# Side-chain replacements in a minibinder for a CheY-like protein

The target is the chemotaxis protein CheY, or a CheY-like receiver domain, from Halobacteria.

Target sequence: MDGVVDVLVVDDNPGDRRFIEESLENSLLEETVRSVPSEGEALDVVSHRSGSEEAPGPDVILLDWNVSNEGGDELVDTAKSGNSPVLVVVMTGANPELSDMESAVPQADMYVQKPTETEGYVEMLRSVISDR

Starting binder: QRLFRRFRRLLLEFERVPRRRGEPMYRVRFRVRDPDDPDRYEDFPVYATPAVFRRLLRYVFRERREYFQ

Folding the sequences together gives this model.
């Protein structure tokens, strides 16, 4: 579909949240981006508890590794139980250790080291949403 | 597994990584270039499920198609 891609960023670091939002907002990708600091708030978004009855859940979740260790599997399970497919990307600031990240969030579609440049986030997202 | 020059720019290398349970993952070295300076770039590792890896390959191949035409 050619609709706008809805991206939810879940990251407890306000600097990272701002950088990711600004990186994607300034891109040429057709997306909306919003961020929350915790899995609890992310669960509210995904389950529509605080949102509109008509709004679908996010198309892509960018989930910080540190947040995912504190219940990320419930968030992912809830997101993937909806009516629309959702892509879950777990992000770490360090070089990723697959076994550790997989143990915490086994249903993630992708595990990535956080890019340090705007274009890293833009190209990473473009590469996974361009499949039509 | 260097299929095209485009892989050198966006997806440099990949290898299949078995898991204790479930499908294997693909470890991919992803390269993104500075839009203002093609000699500057950032490499970072990505682990992807087979489904996502196929999307990455399709993205790379889709861009290559226009080069050949």
């Amino acid at each position: 579909m050619d609709g706008v891609v809805d991206v939810l960023v879940v990251d407890d670091n306000p600097g990272d949240r701002r950088f990711i939002e600004e990186s994607l907002e300034n891109s040429l990708l057709e997306e909306t981006v919003r961020s929350v600091p915790s899995e609890g708030e992310a669960l509210d978004v995904v389950s529509h508890r605080s949102g509109s009855e008509e709004a679908p859940g996010p198309d892509v979740i960018l989930l910080d590794w540190n947040v995912s260790n504190e219940g990320g599997d419930e968030l992912v399970d809830t997101a993937k139980s909806g009516n629309s497919p959702v892509l879950v990307v777990v992000m770490t600031g360090a070089n990723p250790e697959l076994s550790d990240m997989e143990s915490a969030v086994p249903q993630a579609d992708m595990y990535v080291q956080k890019p340090t440049e705007t274009e890293g986030y833009v190209e990473m997202l473009r590469s996974v949403i361009s499949d039509r | 597994q260097r299929l095209f020059r485009r892989f050198r720019r966006l997806l440099l290398e990949f290898e299949r990584v078995p898991r204790r349970r479930g499908e294997p993952m693909y470890r991919v070295r992803f390269r993104v270039r500075d839009p203002d300076d093609p000699d500057r770039y950032e490499d970072f590792p990505v682990y992807a499920t087979p489904a996502v890896f196929r999307r990455l390959l399709r993205y790379v191949f889709r861009e290559r198609r226009e080069y050949f035409q």

All structures and binding outcomes here were computed, and none was measured.

## 1. V32S/L56F

V32S/L56F ranked lower than the starting design, which remained the reference, the best design so far and the parent of the next variant. On binder strand 2, V32 had rested against target E119, G120 and E123, whereas the smaller, polar serine held no steady contact. In the binder helix, phenylalanine only grazed target S127, where leucine had packed. Either loss of packing could have contributed.

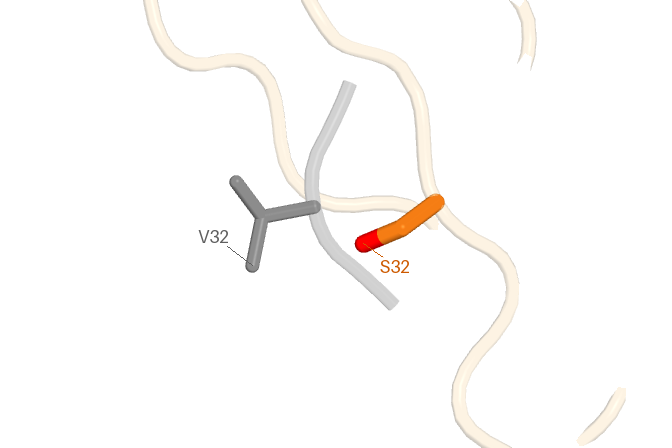
V32S, with the old binder laid onto the new pose, the old side chain gray and the new orange; target residues, blue in other close-ups, are too distant to appear. The close-ups each come from a single predicted structure, whose polar contacts are dashed; the text counts only contacts that most of the models share.

## 2. V17M/R55L/L56T

V17M/R55L/L56T brought a large predicted loss. In the reference helix, R55 had hydrogen-bonded to the backbone of target V128 and L56 had lain against S127, while V17 on strand 1 only brushed target L98. The variant could not be placed reliably on the target, so its contacts offered no explanation.

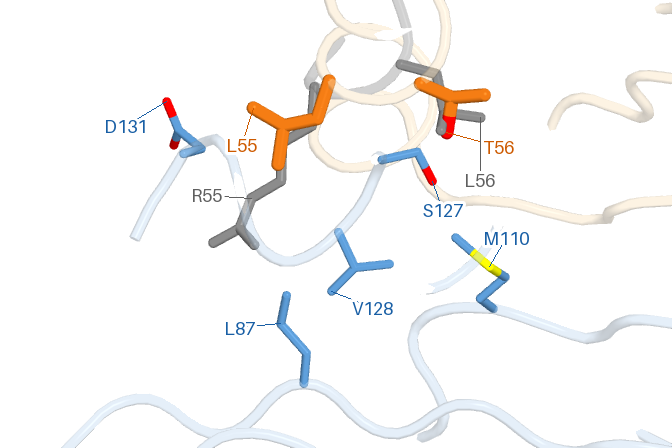
R55L/L56T with target L87, M110, S127, V128 and D131.

## 3. E42R/Y59R

The modelled interface deteriorated with E42R/Y59R. On binder strand 3, E42 had hydrogen-bonded to target T116 and to the backbone of T116 and E117. A carboxylate can accept bonds from backbone amides, which an arginine side chain cannot, and R42 merely grazed T116. In the helix, R59 lost the tyrosine's hydrogen bond to target E123 and brought positive charge close to target R126.

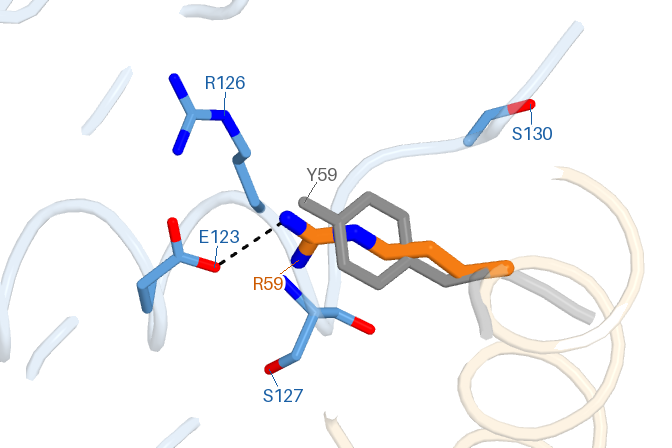
Y59R with target E123, R126, S127 and S130.

## 4. L56I/Y59R

L56I/Y59R ranked about level with the reference and was not kept. Isoleucine made only slight contact with target S127, and R59 again sat near the like charge of target R126, although it packed against both R126 and S127. Tolerance of Y59R here suggested that E42R had been the costlier replacement in the previous variant.

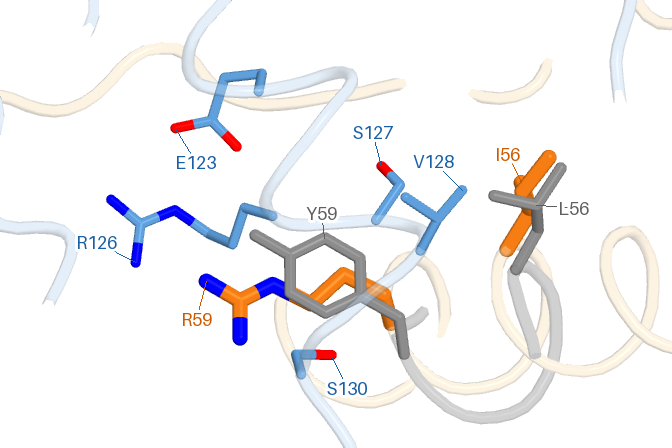
L56I/Y59R with target E123, R126, S127, V128 and S130.

## 5. R40M/E42Q/V52T

R40M/E42Q/V52T was predicted to bind worse. Glutamine, although similar in size to glutamate, kept none of E42's hydrogen bonds to the target loop at T116 and E117. M40 gave up only a marginal contact with target E117, while T52 still met target M110 and added a hydrogen bond to the D109 backbone. Position 42 was therefore the likeliest cause.

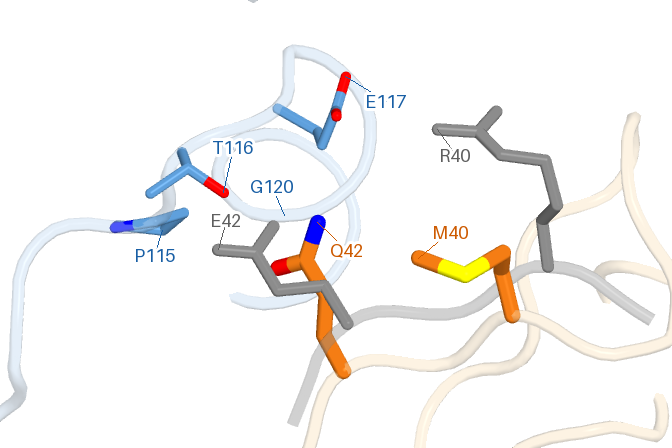
R40M/E42Q with target P115, T116, E117 and G120.

## 6. F30H/P35V/Y47K

F30H/P35V/Y47K ranked far lower and gave no dependable pose. On strand 3, Y47 had covered target P96, L98 and Y111 while pairing with the Y111 backbone. F30 had contacted target M124, and P35 had hardly reached the target. Exchanging two broad aromatic rings for more polar side chains plausibly removed useful packing.

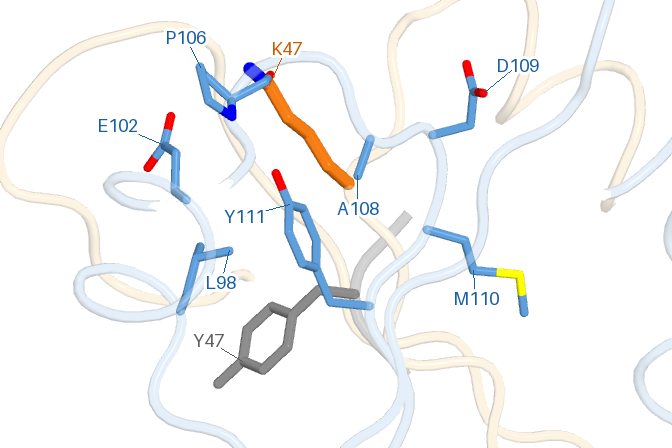
Y47K, laid onto the earlier design's pose, with target residues including L98, E102 and Y111.

## 7. R33Y/P35H/A48K

A large predicted loss followed R33Y/P35H/A48K, leaving the binder's placement uncertain. All three original residues had touched the target only lightly: R33 and P35 at E119, and A48 at D109 and M110. Lost contacts thus explained little. One possibility was that a long lysine did not fit at the end of strand 3.

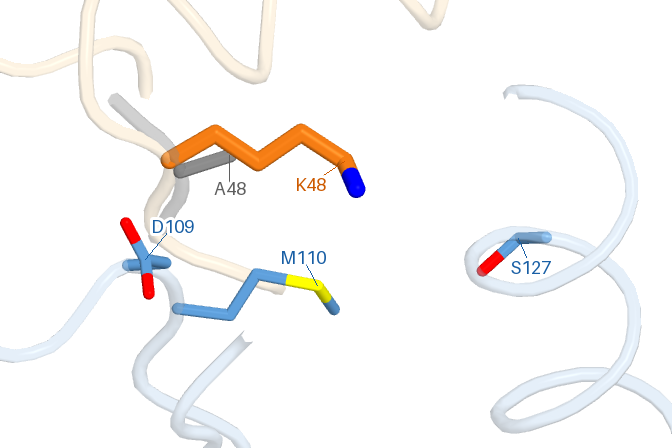
A48K with target D109, M110 and S127.

## 8. M25S/F44N/V46S

With M25S/F44N/V46S, the modelled interface deteriorated sharply, and no reliable complex emerged. M25 had packed against target L98 and Y111, F44 against V112, P115 and G120, and V46 against M110 and V112. Smaller, polar side chains would bury this largely nonpolar surface poorly, though their separate costs could not be distinguished.

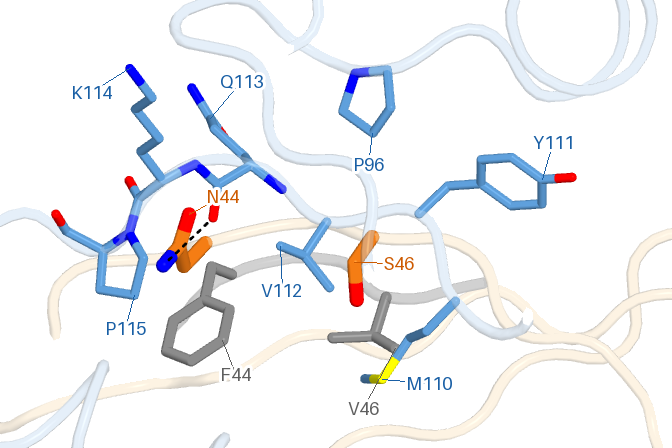
F44N/V46S with target residues including M110, V112 and P115.

## 9. E42N/A48R/T49K

E42N/A48R/T49K was predicted to bind far worse, with no trustworthy pose. The replacements affected both ends of strand 3: E42 had bonded to target T116 and E117, and T49, just beyond the strand, to the backbone of target D109. Lysine lacks threonine's hydroxyl, asparagine is shorter than glutamate and uncharged, and arginine may have crowded position 48.

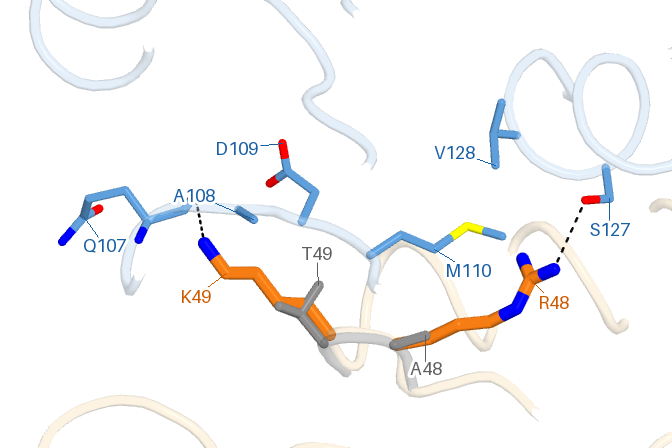
A48R/T49K with target residues including A108, D109 and M110.

## 10. P45L/R55I/L56M

P45L/R55I/L56M produced a predicted gain and became the reference. On strand 3, L45 lost proline's packing against target P96 but kept the backbone pairing with Q113 and added another hydrogen bond to it. Unlike proline, leucine has a backbone NH to donate.

In the helix, I55 traded arginine's hydrogen bond for packing against target V128 and D131, and M56 maintained contact with S127. Binder R9 also gained a salt bridge to target E123. No single replacement could be credited.

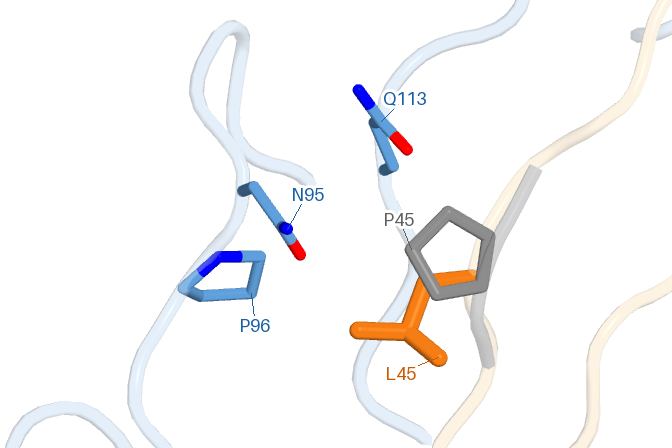
P45L with target N95, P96 and Q113.

## 11. E42D/V46L/I55F

E42D/V46L/I55F ranked lower than the new reference. Aspartate preserved the charge at position 42 but made no lasting target contact, suggesting that glutamate's reach mattered. L46 retained contact with target M110 and V112. The bulkier F55 only skimmed target S127, V128 and S130, and binder R58 lost its salt bridge to target D131.

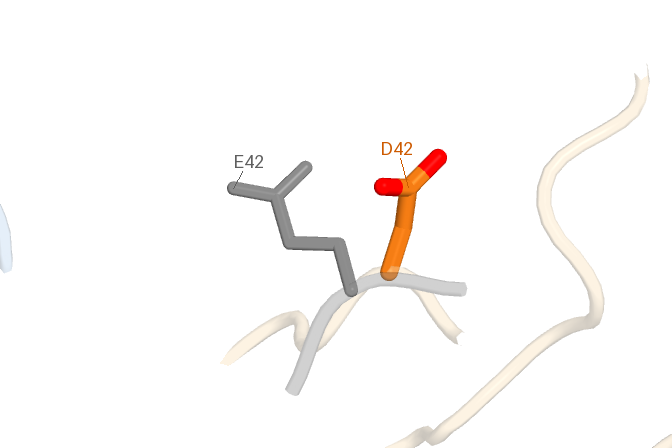
E42D, with the old binder laid onto the new pose and no target residue near enough to draw.

## 12. F44L/L45A

Predicted binding was essentially unchanged by F44L/L45A, so the reference stayed. F44 had contacted target V112, P115 and M124, while leucine met P115 and G120. A45 kept the backbone pairing with target Q113 and packed against P96. Apparently this stretch of strand 3 could accommodate smaller nonpolar side chains.

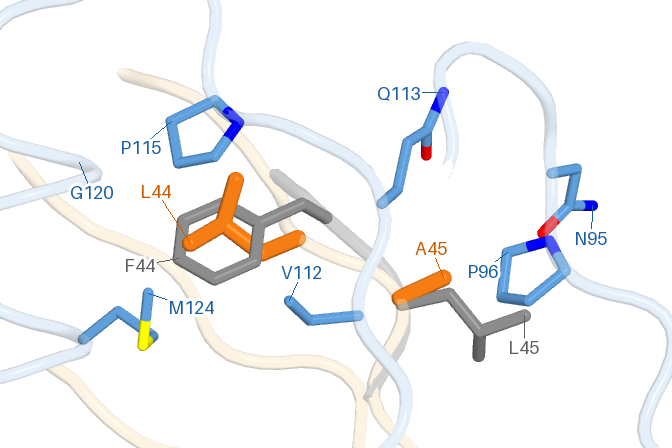
F44L/L45A with target residues including P96, Q113, P115 and G120.

## 13. F30E/V32E

F30E/V32E led to a predicted loss. On strand 2, F30 had leaned on target E123, and V32 on E119 and E123. E30 made no stable contact, E32 retained only E119, and binder R9 lost its salt bridge. Added carboxylates were probably a poor match for this acidic face of the target helix.

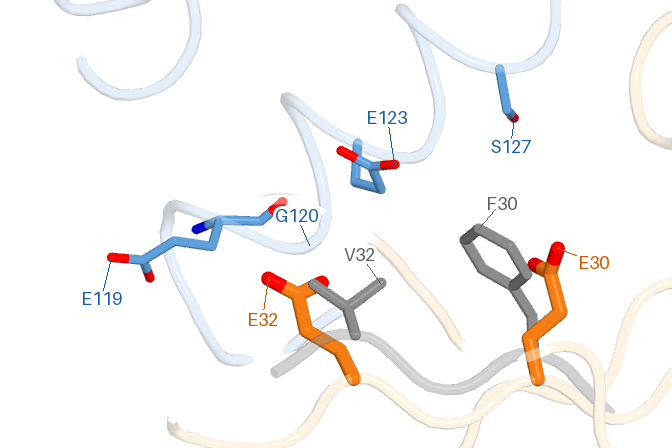
F30E/V32E with target E119, G120, E123 and S127.

## 14. E42T/L45F

E42T/L45F ranked far below the reference. The short threonine lost glutamate's hold on target P115, T116 and E117. F45 only brushed target Y111, V112 and Q113, and the hydrogen bonds to Q113 disappeared. Loosening strand 3 at two points may explain the size of the loss.

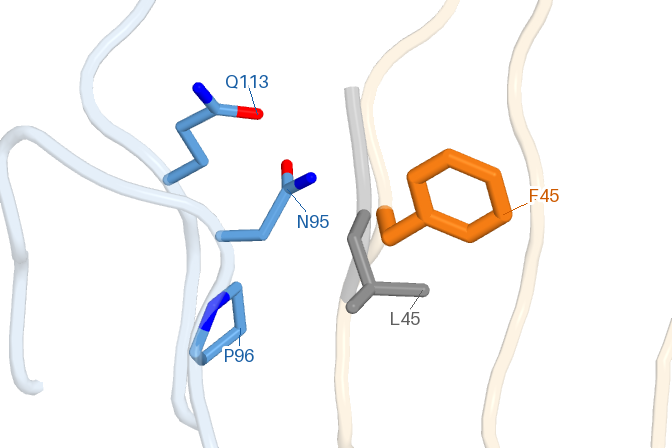
L45F with target N95, P96 and Q113.

## 15. R19E/A48L

The modelled interface deteriorated greatly with R19E/A48L. Reversing the charge of binder loop residue R19 removed its salt bridge and packing with target E102. L48 packed against target M110, which alanine had scarcely reached, but binder V46 lost its own contact with M110. Both charge repulsion and crowding were plausible causes.

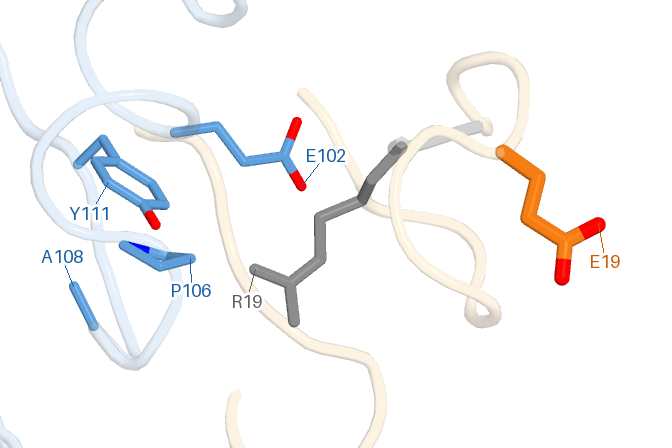
R19E with target E102, P106, A108 and Y111.

## 16. F7L/P35K

F7L/P35K was predicted to bind better and was carried forward as the reference. Binder position 7 had no steady target contact before or after. In a binder loop, K35 retained proline's packing against target E119 and added a hydrogen bond to it through its own backbone. Freeing a backbone NH may again have helped, although an indirect effect of F7L could not be excluded.

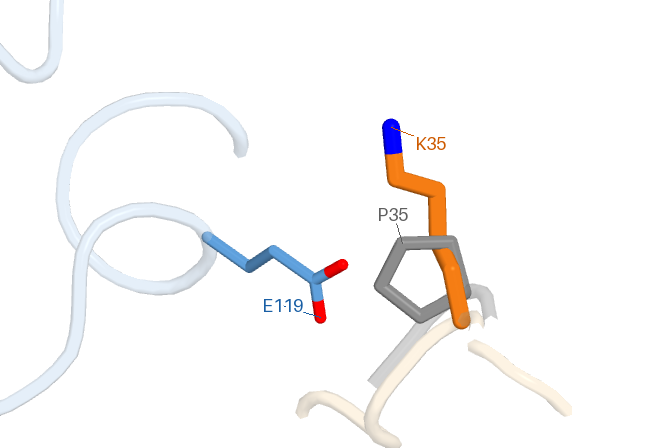
P35K with target E119.

## 17. A48V/R62A

A48V/R62A gave a large predicted loss. In the helix, R62 had only grazed target S130, so alanine removed little direct contact. V48 packed against target M110, but binder M56 lost that partner, I55 lost target D131, and L45 lost a hydrogen bond to target Q113. Even valine may have been bulky enough to shift the interface, though its effect was not isolated.

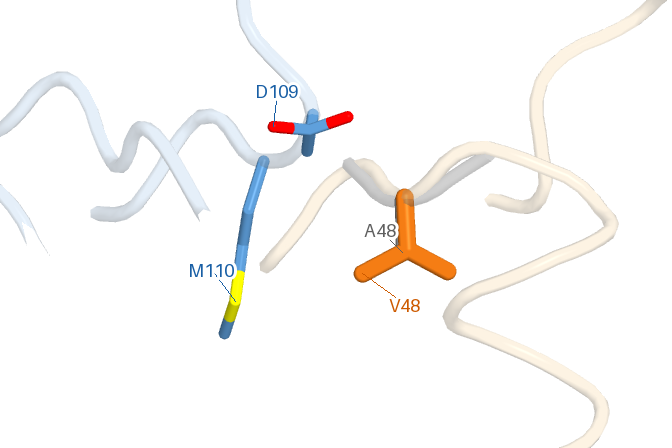
A48V with target D109 and M110.

## The final design and what the target favors

The best design was variant 16, carrying F7L/P35K/P45L/R55I/L56M. It ranked far higher than the start, with a confidently predicted interface.

Final binder: QRLFRRLRRLLLEFERVPRRRGEPMYRVRFRVRDKDDPDRYEDFLVYATPAVFRIMLRYVFRERREYFQ

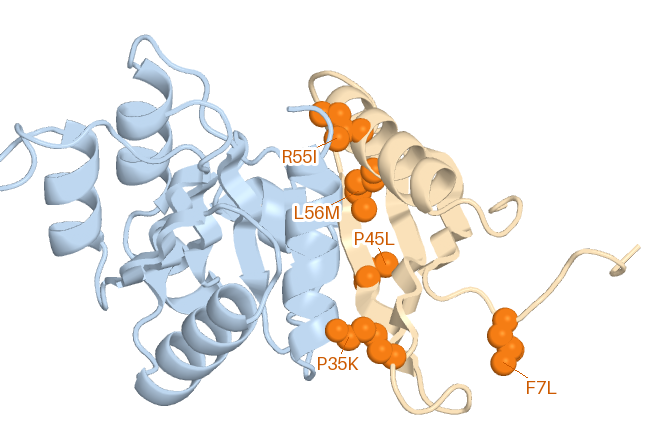
The final complex, with the target pale blue, the binder pale orange and side chains that differ from the start as orange spheres.

The predictions favor a binder whose backbone at positions 45, 47 and 49 pairs with target Q113, Y111 and D109. Around this strand they favor nonpolar or aromatic side chains at 25, 44, 46 and 47, covering target L98, M110, Y111, V112 and P115. In the binder helix, I55 and M56 supply aliphatic packing near target V128, beside Y59 against S127.

At the edges, the predictions favor glutamate at 42 for the target's T116–E117 loop, and arginines at 19 and 9 for target E102 and E123. A free backbone NH at 35 and 45 appears useful, with leucine or alanine tolerated at 45.

They disfavor acidic residues at 19, 30 and 32, small polar residues over the nonpolar patch, and possibly phenylalanine at 45. Every variant that replaced E42 or enlarged A48 ranked lower. Because replacements always came in combination, each of these preferences remains an inference.